Client: My target is a rhodanese domain-containing protein from Pezizomycotina fungi.

Its sequence is: MTTPPTTTTTQTSTEKDAKEQPWHAFFPAPRTTHPKVVKREDVLAMLKSGTTDRPGRDFLLVDVRRNDHEGGTIRSSLNLPAQSLYHGIPTLYALATAASVPLVVFYCGSCNGRGPRAAGWFADYIDDQARTRTQDSTDGETAPQVQQVQMQSAILEGGIKGWVAGGEEYVKLVDGFEREVWEKTKTTK

My starting minibinder, 67 residues long, is: LSAEAWDEVYAAQYELPRDDEAALRAFDEAVGGEEPTAEQRMALHERELRALRKYNRKVRAILRREQ

Predicted starting complex, target first:
């Protein structure tokens, strides 16, 4: 008994519809469309108080840029390009859980959709894990232990472009900062 | 996590597509700035998936050792 691939049922009309879904076409839209937003001032304060000299982390910063991560990254960022991230969400959750990280903050350069989509996927996964733990309990209990970790998914308001616009105090926390890159992105105004 | 584990996690991010940026630019150049075909999108997706799976494997191994 074989299961033929059903890849051609409704996808044969690709010549006109192919124009609309570039990088995220292979992934479902997140259910969470309005993730928590954190301001650059709050992220700055967290970086100053708890970056590299603590055993635990107050937050994890995730840069989801791929082609436009040139010009540097905010100190401590983990770069996980959004184009690959959906299937990496479980691993990121496992990392944050093992490190007792209560807040994961995603950002992109222009924040047109990559950062919020990534944060939405992560938020959905957090919710799914809470439901899975509850539903996997065969004791018939619905009172979950899911509130044990109050892990939150958020975006950095304004992305790294907004960060750099904050001035020297923010720019000095951009590792590998290249001024020419940021002047290039601003010249269209 | 220990400092050493964090260092390994940060090192693992280099499995993801920095070397693929040249390939992605060549891909975009080959399509001439037009919308990529479904086949081109699939090929790019599969490259990204392979890199991501390697990243996931490395990070999960780090986490197992730390547990």
């Amino acid at each position: 008994m074989t299961t033929p691939p059903t890849t051609t049922t409704t996808q044969t009309s690709t010549e006109k519809d192919a124009k609309e879904q570039p990088w995220h076409a292979f992934f479902p839209a997140p259910r969470t469309t309005h993730p928590k937003v954190v301001k650059r001032e709050d992220v700055l304060a967290m970086l100053k108080s708890g970056t590299t000299d603590r055993p635990g982390r107050d937050f994890l910063l995730v840069d989801v840029r791929r082609n436009d991560h040139e010009g540097g990254t905010i100190r401590s960022s983990l770069n996980l390009p959004a184009q690959s991230l959906y299937h990496g969400i479980p691993t990121l959750y496992a990392l944050a859980t093992a490190a007792s990280v209560p807040l994961v903050v995603f950002y992109c350069g222009s924040c047109n959709g990559r950062g919020p989509r990534a944060a939405g996927w992560f938020a959905d996964y957090i919710d799914d894990q809470a439901r899975t733990r509850t539903q996997d309990s065969t004791d018939g209990e619905t009172a979950p232990q899911v509130q044990q970790v109050q892990m939150q998914s958020a975006i950095l308001e304004g992305g790294i472009k907004g960060w750099v616009a904050g001035g020297e105090e923010y720019v000095k926390l951009v590792d590998g900062f290249e001024r020419e890159v940021w002047e290039k992105t601003k010249t269209t105004k | 996590l220990s400092a050493e584990a964090w260092d390994e996690v940060y090192a693992a991010q280099y499995e993801l597509p920095r070397d693929d940026e040249a390939a992605l630019r060549a891909f975009d150049e080959a399509v001439g700035g037009e919308e990529p075909t479904a086949e081109q999108r699939m090929a790019l997706h599969e490259r990204e998936l392979r890199a991501l799976r390697k990243y996931n494997r490395k990070v999960r191994a780090i986490l197992r050792r730390e547990q």

Where does it sit?

Consultant: Its two helices lie across target residues S76 to A99, also reaching F26, F27 and the loops around R57 and R66. All structures and binding effects here come from computed models of the complex, not from measurements. Each variant is compared with the parent, meaning the best design so far, and substitutions are always in the binder.

Client: Does R18Y+R25N+H45F+E48D impair binding?

Consultant: Yes, predicted binding is impaired. In helix 1, R18 touches target H69 and hydrogen-bonds to N79; tyrosine bonds to the N79 backbone and trades H69 for P81. Position 25 makes no steady contact. In helix 2, F45 still meets target F26 and F27, and D48 keeps the salt bridge to R66. Binder R47 now lies near R66, so repulsion may contribute.

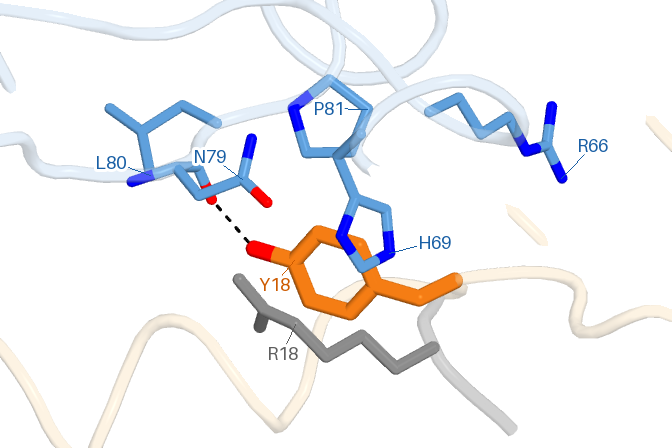
R18Y, with the old side chain gray, the new one orange, and target R66, H69, N79 and P81 blue. These views use one predicted model apiece and draw its polar contacts as dashes; a bond that most other predictions lack is treated as absent in the text.

Client: Estimate whether R18E+L63F improves, impairs, or maintains binding.

Consultant: It likely impairs it severely, and the models cannot place the variant reliably. R18E reverses a charge beside target H69 and N79, while L63F enlarges a helix 2 side chain resting against target A94 and L95. Either could be responsible.

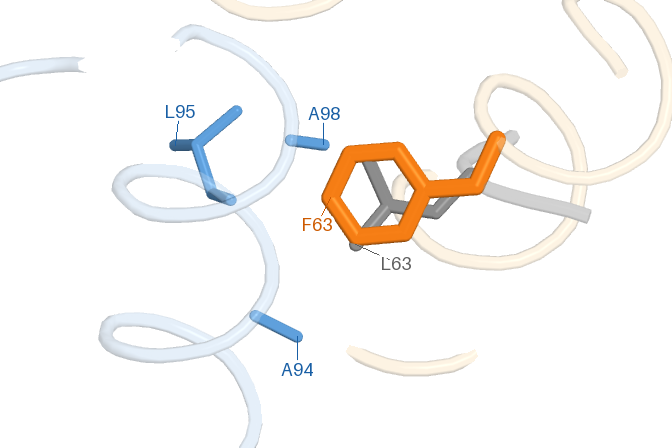
L63F beside target A94, L95 and A98.

Client: Tell me if R18L+R41E compromises binding.

Consultant: Yes, modelled binding is compromised. L18 reaches target P81, but its side chain cannot hydrogen-bond to N79. In helix 2, R41 lies against target Q21 and F26, whereas glutamate only grazes F26. Binder Y10 also loses its bond to target R57, so several small losses may add up.

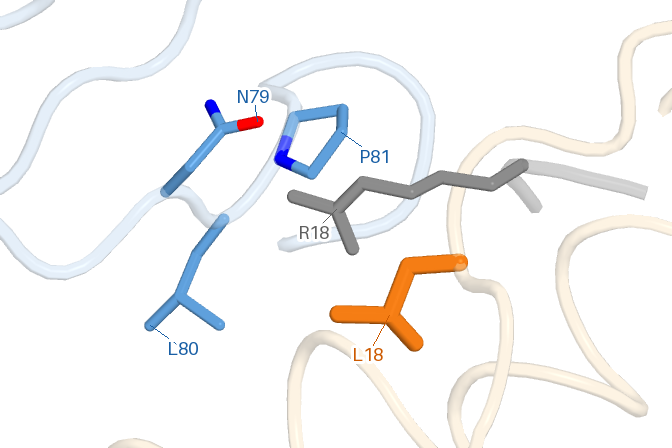
R18L near target N79, L80 and P81, with the old binder laid onto the new pose.

Client: Does L1A+E48S+V59D+R60A impair binding?

Consultant: Yes, heavily in the prediction, with no dependable pose. In the parent, L1 touches target A98 and A99, E48 pairs with R66, and V59 meets T91, which R60 just brushes. Putting a charge at the nonpolar position 59 is a plausible cost, but nothing isolates it.

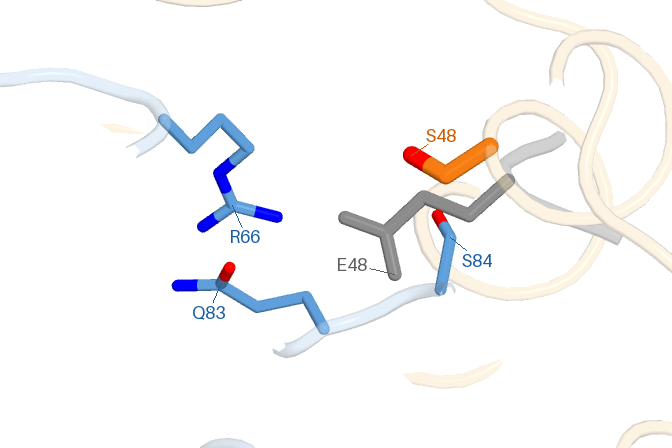
E48S near target R66, Q83 and S84, with the variant laid onto the parent's pose.

Client: What is your estimate for W6F+R18D+E35I+Y55L?

Consultant: Binding is likely far weaker, and no convincing complex emerges. W6 in helix 1 spans target R57, L60, L95 and A99, a patch that phenylalanine may be too small to cover. The variant also replaces R18 at target N79, Y55 at L80, and the loop residue E35, which skims K19, so the cause stays open.

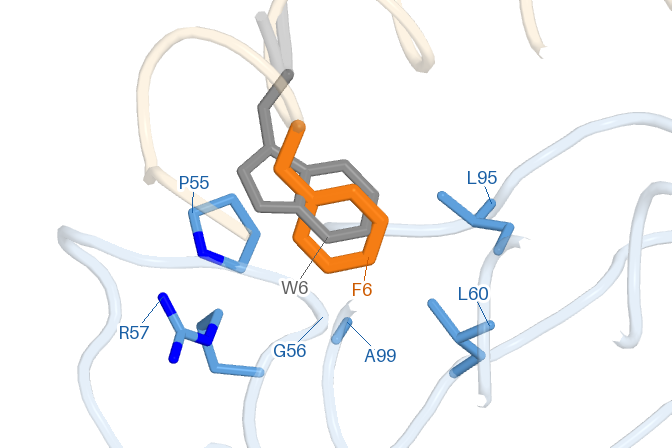
W6F among target P55, R57, L60, L95 and A99.

Client: Tell me if E48I+N56T compromises binding.

Consultant: No, predicted binding is about the same, and the parent stays. I48 exchanges the salt bridge with target R66 for contact with Q83 and S84, while binder E21 takes over the bridge, perhaps compensating. In helix 2, T56 keeps asparagine's hydrogen bond to target T91 but loses the one to the H87 backbone.

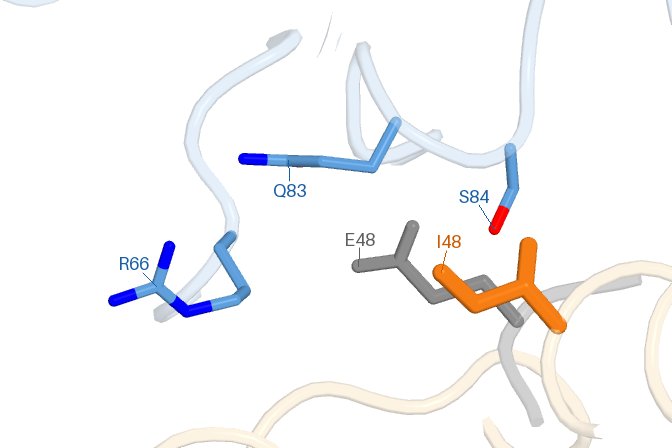
E48I beside target R66, Q83 and S84.

Client: Does L24Y+Y55L impair binding?

Consultant: No, it improves predicted binding and becomes the parent. L24 in helix 1 hardly reaches target R66, but tyrosine lies against it, and aromatic rings often pair well with arginine. In helix 2, L55 has less contact with target L80 than tyrosine does. That suggests Y24 supplies the gain, although neither substitution appears alone.

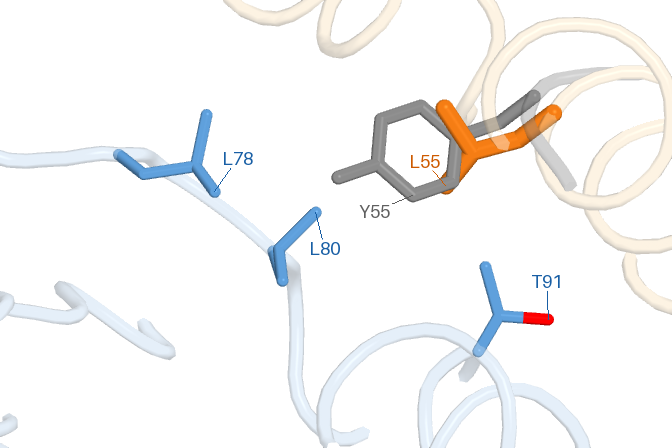
Y55L near target L78, L80 and T91.

Client: Estimate whether M42Y+E48H improves, impairs, or maintains binding.

Consultant: It likely impairs it. The flexible M42 in helix 2 fits against target F26, which tyrosine scarcely touches. H48 gains contact with target Q83 and a hydrogen bond to S84, both only brushed by E48 in this parent. However, binder D19 loses its salt bridge to target R66, and the losses apparently outweigh the gains.

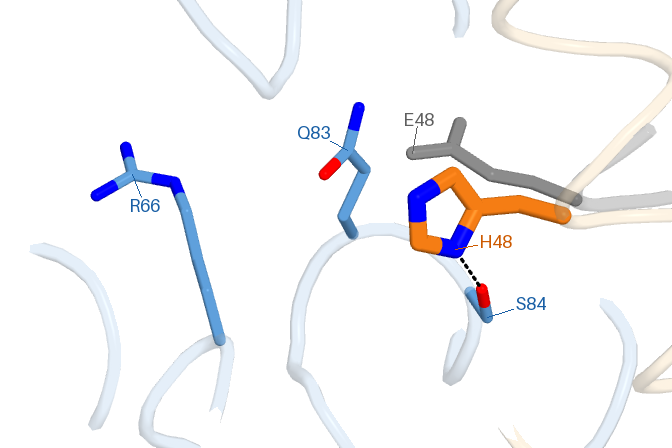
E48H beside target R66, Q83 and S84.

Client: Tell me if L1Y+D7E+Y10V+R60L compromises binding.

Consultant: Yes, it is predicted to do so badly, leaving the placement uncertain. Y10 in helix 1 covers target P55 and S76 to L78 and bonds to the S76 backbone; R60 bonds to T91 and the P90 backbone. Valine and leucine side chains cannot make those hydrogen bonds, which may explain the drop. L1Y also adds bulk by target A98 and A99, while D7 has no steady partner here.

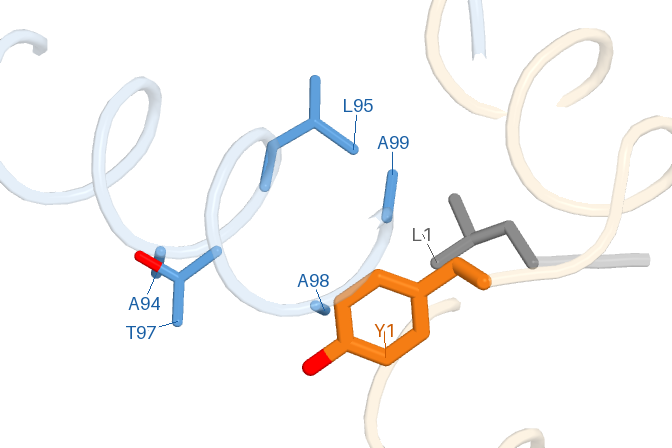
L1Y near target L95, A98 and A99, with the variant laid onto the parent's pose.

Client: Does W6Y+R60K impair binding?

Consultant: Yes, expected binding falls sharply, and no pose is trustworthy. Both substitutions look conservative. Yet tyrosine offers less surface than tryptophan to target P55, L60, L95 and A99, and lysine lacks arginine's branched head for bonding to P90 and T91. Exact shape probably matters at one position or both.

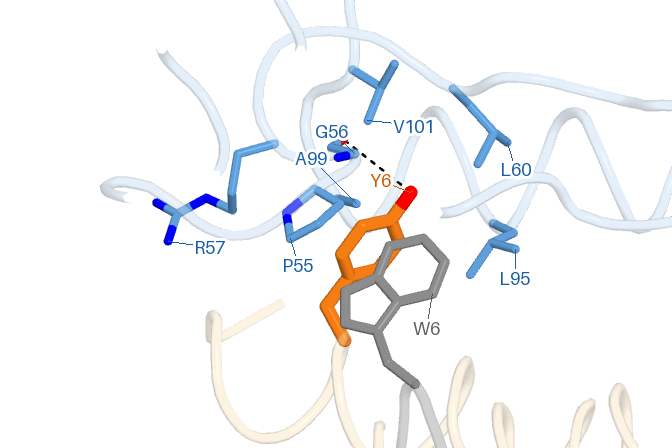
W6Y among target P55, L60, L95 and A99.

Client: How would you estimate E48R+L49V+L52Q+R53L?

Consultant: It likely improves binding, and these helix 2 substitutions all carry forward. Q52 keeps leucine's contacts with target S84, H87 and G88 and adds a hydrogen bond to S84, which plausibly suits this polar patch. R48 settles against target Q83 despite the nearby positive charge of R66. V49 still touches target H87, and position 53 has no steady contact before or after. Their separate contributions are unknown.

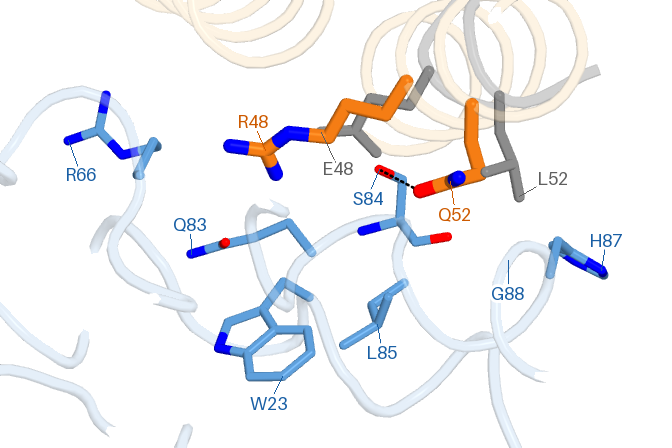
L52Q and E48R with target R66, Q83, S84, H87 and G88.

Client: Tell me if D7W+V59L compromises binding.

Consultant: Yes, computed binding is much weaker. In this parent, D7 in helix 1 forms a salt bridge with target R54, whereas tryptophan finds no lasting partner. L59 meets target T91 as valine does, but binder Q52 loses its bond to S84. Those polar losses may contribute, though they don't clearly explain so large a drop.

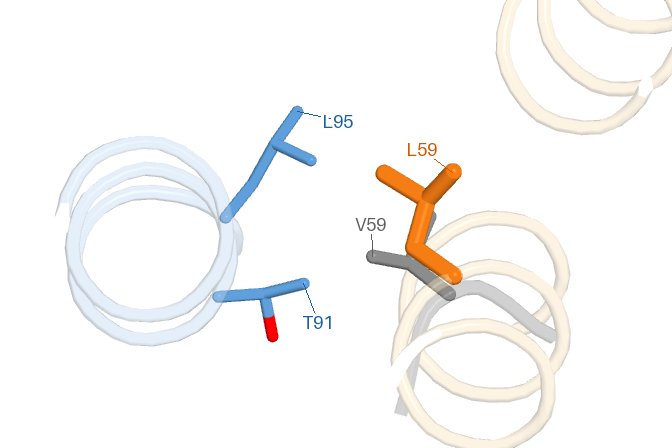
V59L beside target T91 and L95.

Client: Does H45Y+L63E impair binding?

Consultant: Yes, greatly in the models, which give no reliable arrangement. H45 rests on target F26 and F27, and L63 on A94 and L95. A carboxylate is a poor match for the latter nonpolar surface, making L63E the chemical suspect, but the larger ring at 45 may also matter.

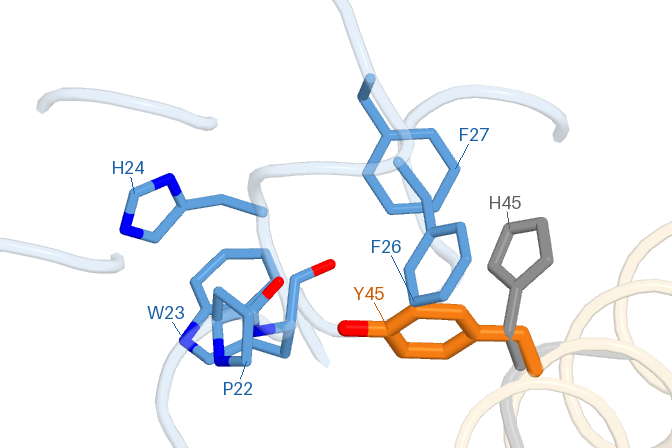
H45Y near target W23, F26 and F27, with the variant laid onto the parent's pose.

Client: Estimate whether P17N+D20L improves, impairs, or maintains binding.

Consultant: It likely improves it, and this becomes the parent. In helix 1, P17 simply touches target N79, whereas asparagine hydrogen-bonds to it. D20 lies by target R66 and P81; leucine meets P81 and S84, and its hydrocarbon surface probably suits the proline ring better. Binder R48 also gains a bond to the target's Q83 backbone. Removing proline might additionally steady the helix.

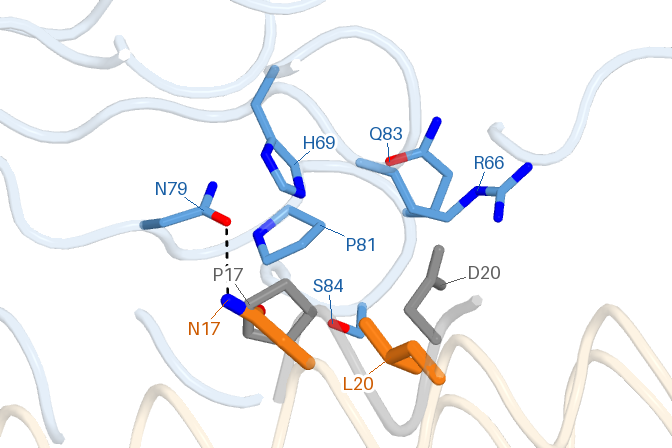
D20L and P17N with target R66, N79, P81 and S84.

Client: Tell me if A3P+M42L compromises binding.

Consultant: No, predicted binding is intact but about level, so the parent stays. Near the start of helix 1, P3 retains alanine's backbone hydrogen bond to target R54 and also leans against that residue. L42 has less contact with target F26 than methionine does. Small gains and losses may cancel.

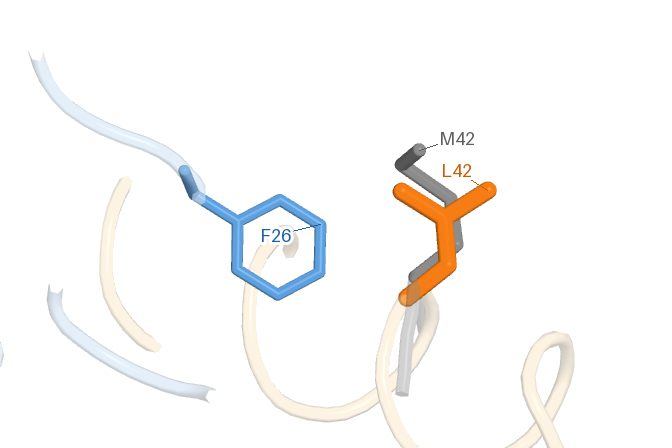
M42L beside target F26.

Client: Does N17D+L53K+L55M+N56L impair binding?

Consultant: Yes, a large loss is predicted. D17 gives up the hydrogen bond to target N79, making a backbone bond to N67 instead. L56 touches target G88 and T91 but cannot reproduce asparagine's bond to the H87 backbone. M55 still meets target L80, and position 53 stays peripheral. Losing the two amides is a reasonable, unproven explanation.

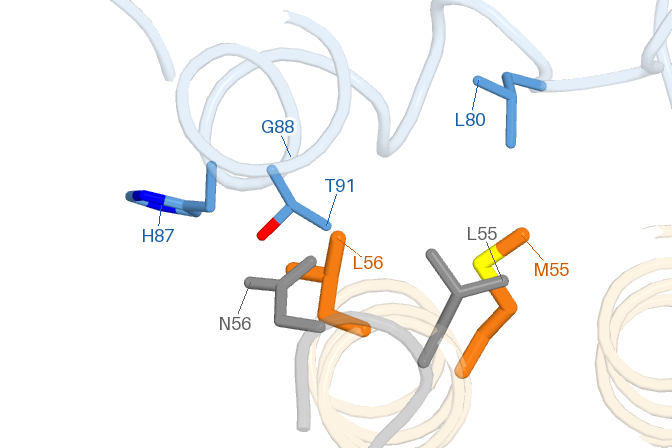
N56L and L55M with target L80, H87, G88 and T91.

Client: Give me your estimate for Q13W+H45Y+V59N+R60L.

Consultant: It likely impairs binding severely. W13 in helix 1 extends to target L80 and L92 but forfeits glutamine's bond to the N79 backbone. L60 stays against target T91 without arginine's hydrogen bond. Y45 and N59 keep their predecessors' neighbours, though N59 puts a polar group against target L95. Wider contact seemingly cannot make up for poorer chemical matching.

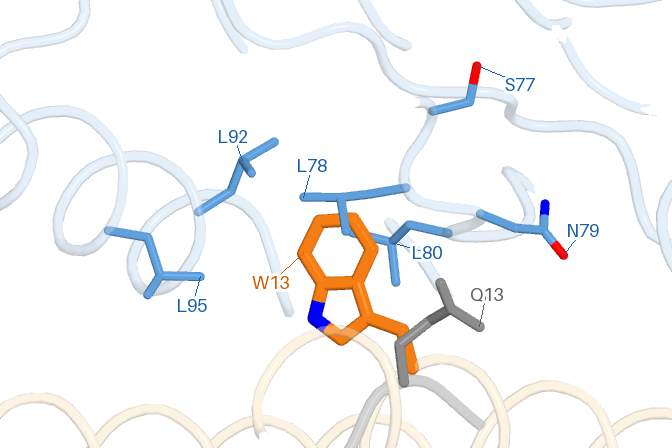
Q13W among target L78, N79, L80 and L92.

Client: Tell me if L16R+N17H+Y24M+Q67D compromises binding.

Consultant: Yes, expected binding is far worse. In helix 1, R16 bonds to target S84, which leucine only skims. But H17 leaves target N79 for N67 and H69, and M24 nearly loses tyrosine's contact with R66. The terminal residue 67 has no steady partner either way. Binder W6 and V9 also lose contacts, suggesting that the disturbance spreads along the helix.

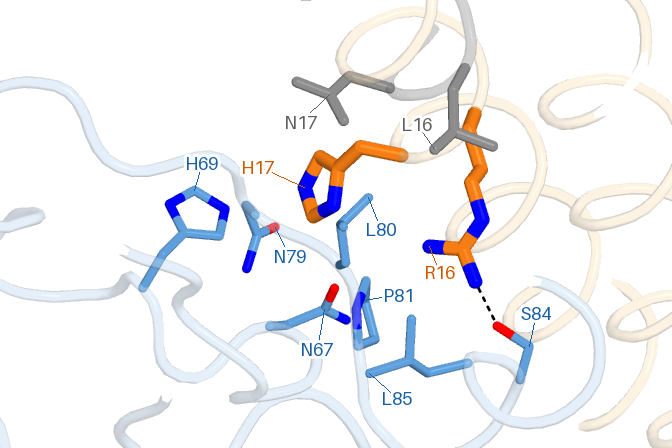
N17H and L16R with target N67, H69, N79 and S84.

Client: Which design is best overall?

Consultant: The one carrying P17N+D20L+L24Y+E48R+L49V+L52Q+R53L+Y55L. It has a confidently modelled interface and is predicted to bind far better than the start.

Its sequence is: LSAEAWDEVYAAQYELNRDLEAAYRAFDEAVGGEEPTAEQRMALHERRVRAQLKLNRKVRAILRREQ

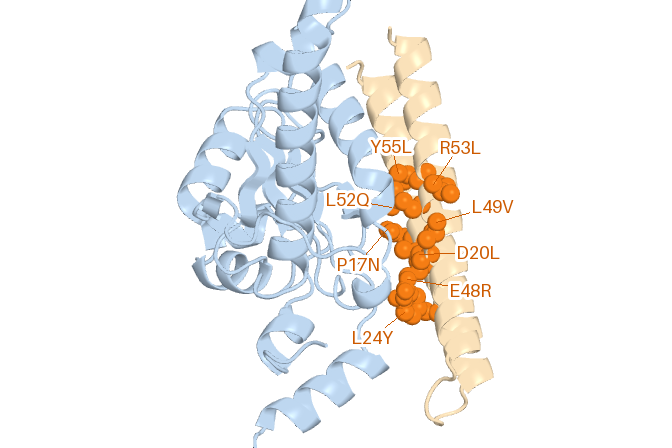
The whole final complex, with the target pale blue, the binder pale orange, and side chains that differ from the start as orange spheres.

Client: What does this target want from a binder?

Consultant: The predictions favor nonpolar cover for target L78, A94, L95 and A99, supplied by binder W6, V9, Y10, V59 and L63. Around that, they favor well-placed polar groups: D7 for target R54, Q13 and N17 for N79, Q52 beside S84, N56 for the H87 backbone, and R60 for T91. Binder L20 adds a hydrophobic contact at target P81, Y24 sets a ring against R66, and M42 and H45 cover F26. Position 48 appears more permissive, with glutamate, isoleucine and arginine all accommodated in some context.

The models disfavor variants that shrink W6, put acids at 59 or 63, or replace hydrogen-bonding side chains at 7, 10, 13, 56 or 60 with hydrophobic ones. Since every variant combines substitutions, these preferences are inferences. Overall, the predictions favor preserving the hydrophobic patch and its neighbouring hydrogen bonds while refining the fit around target R66 and N79 to G88.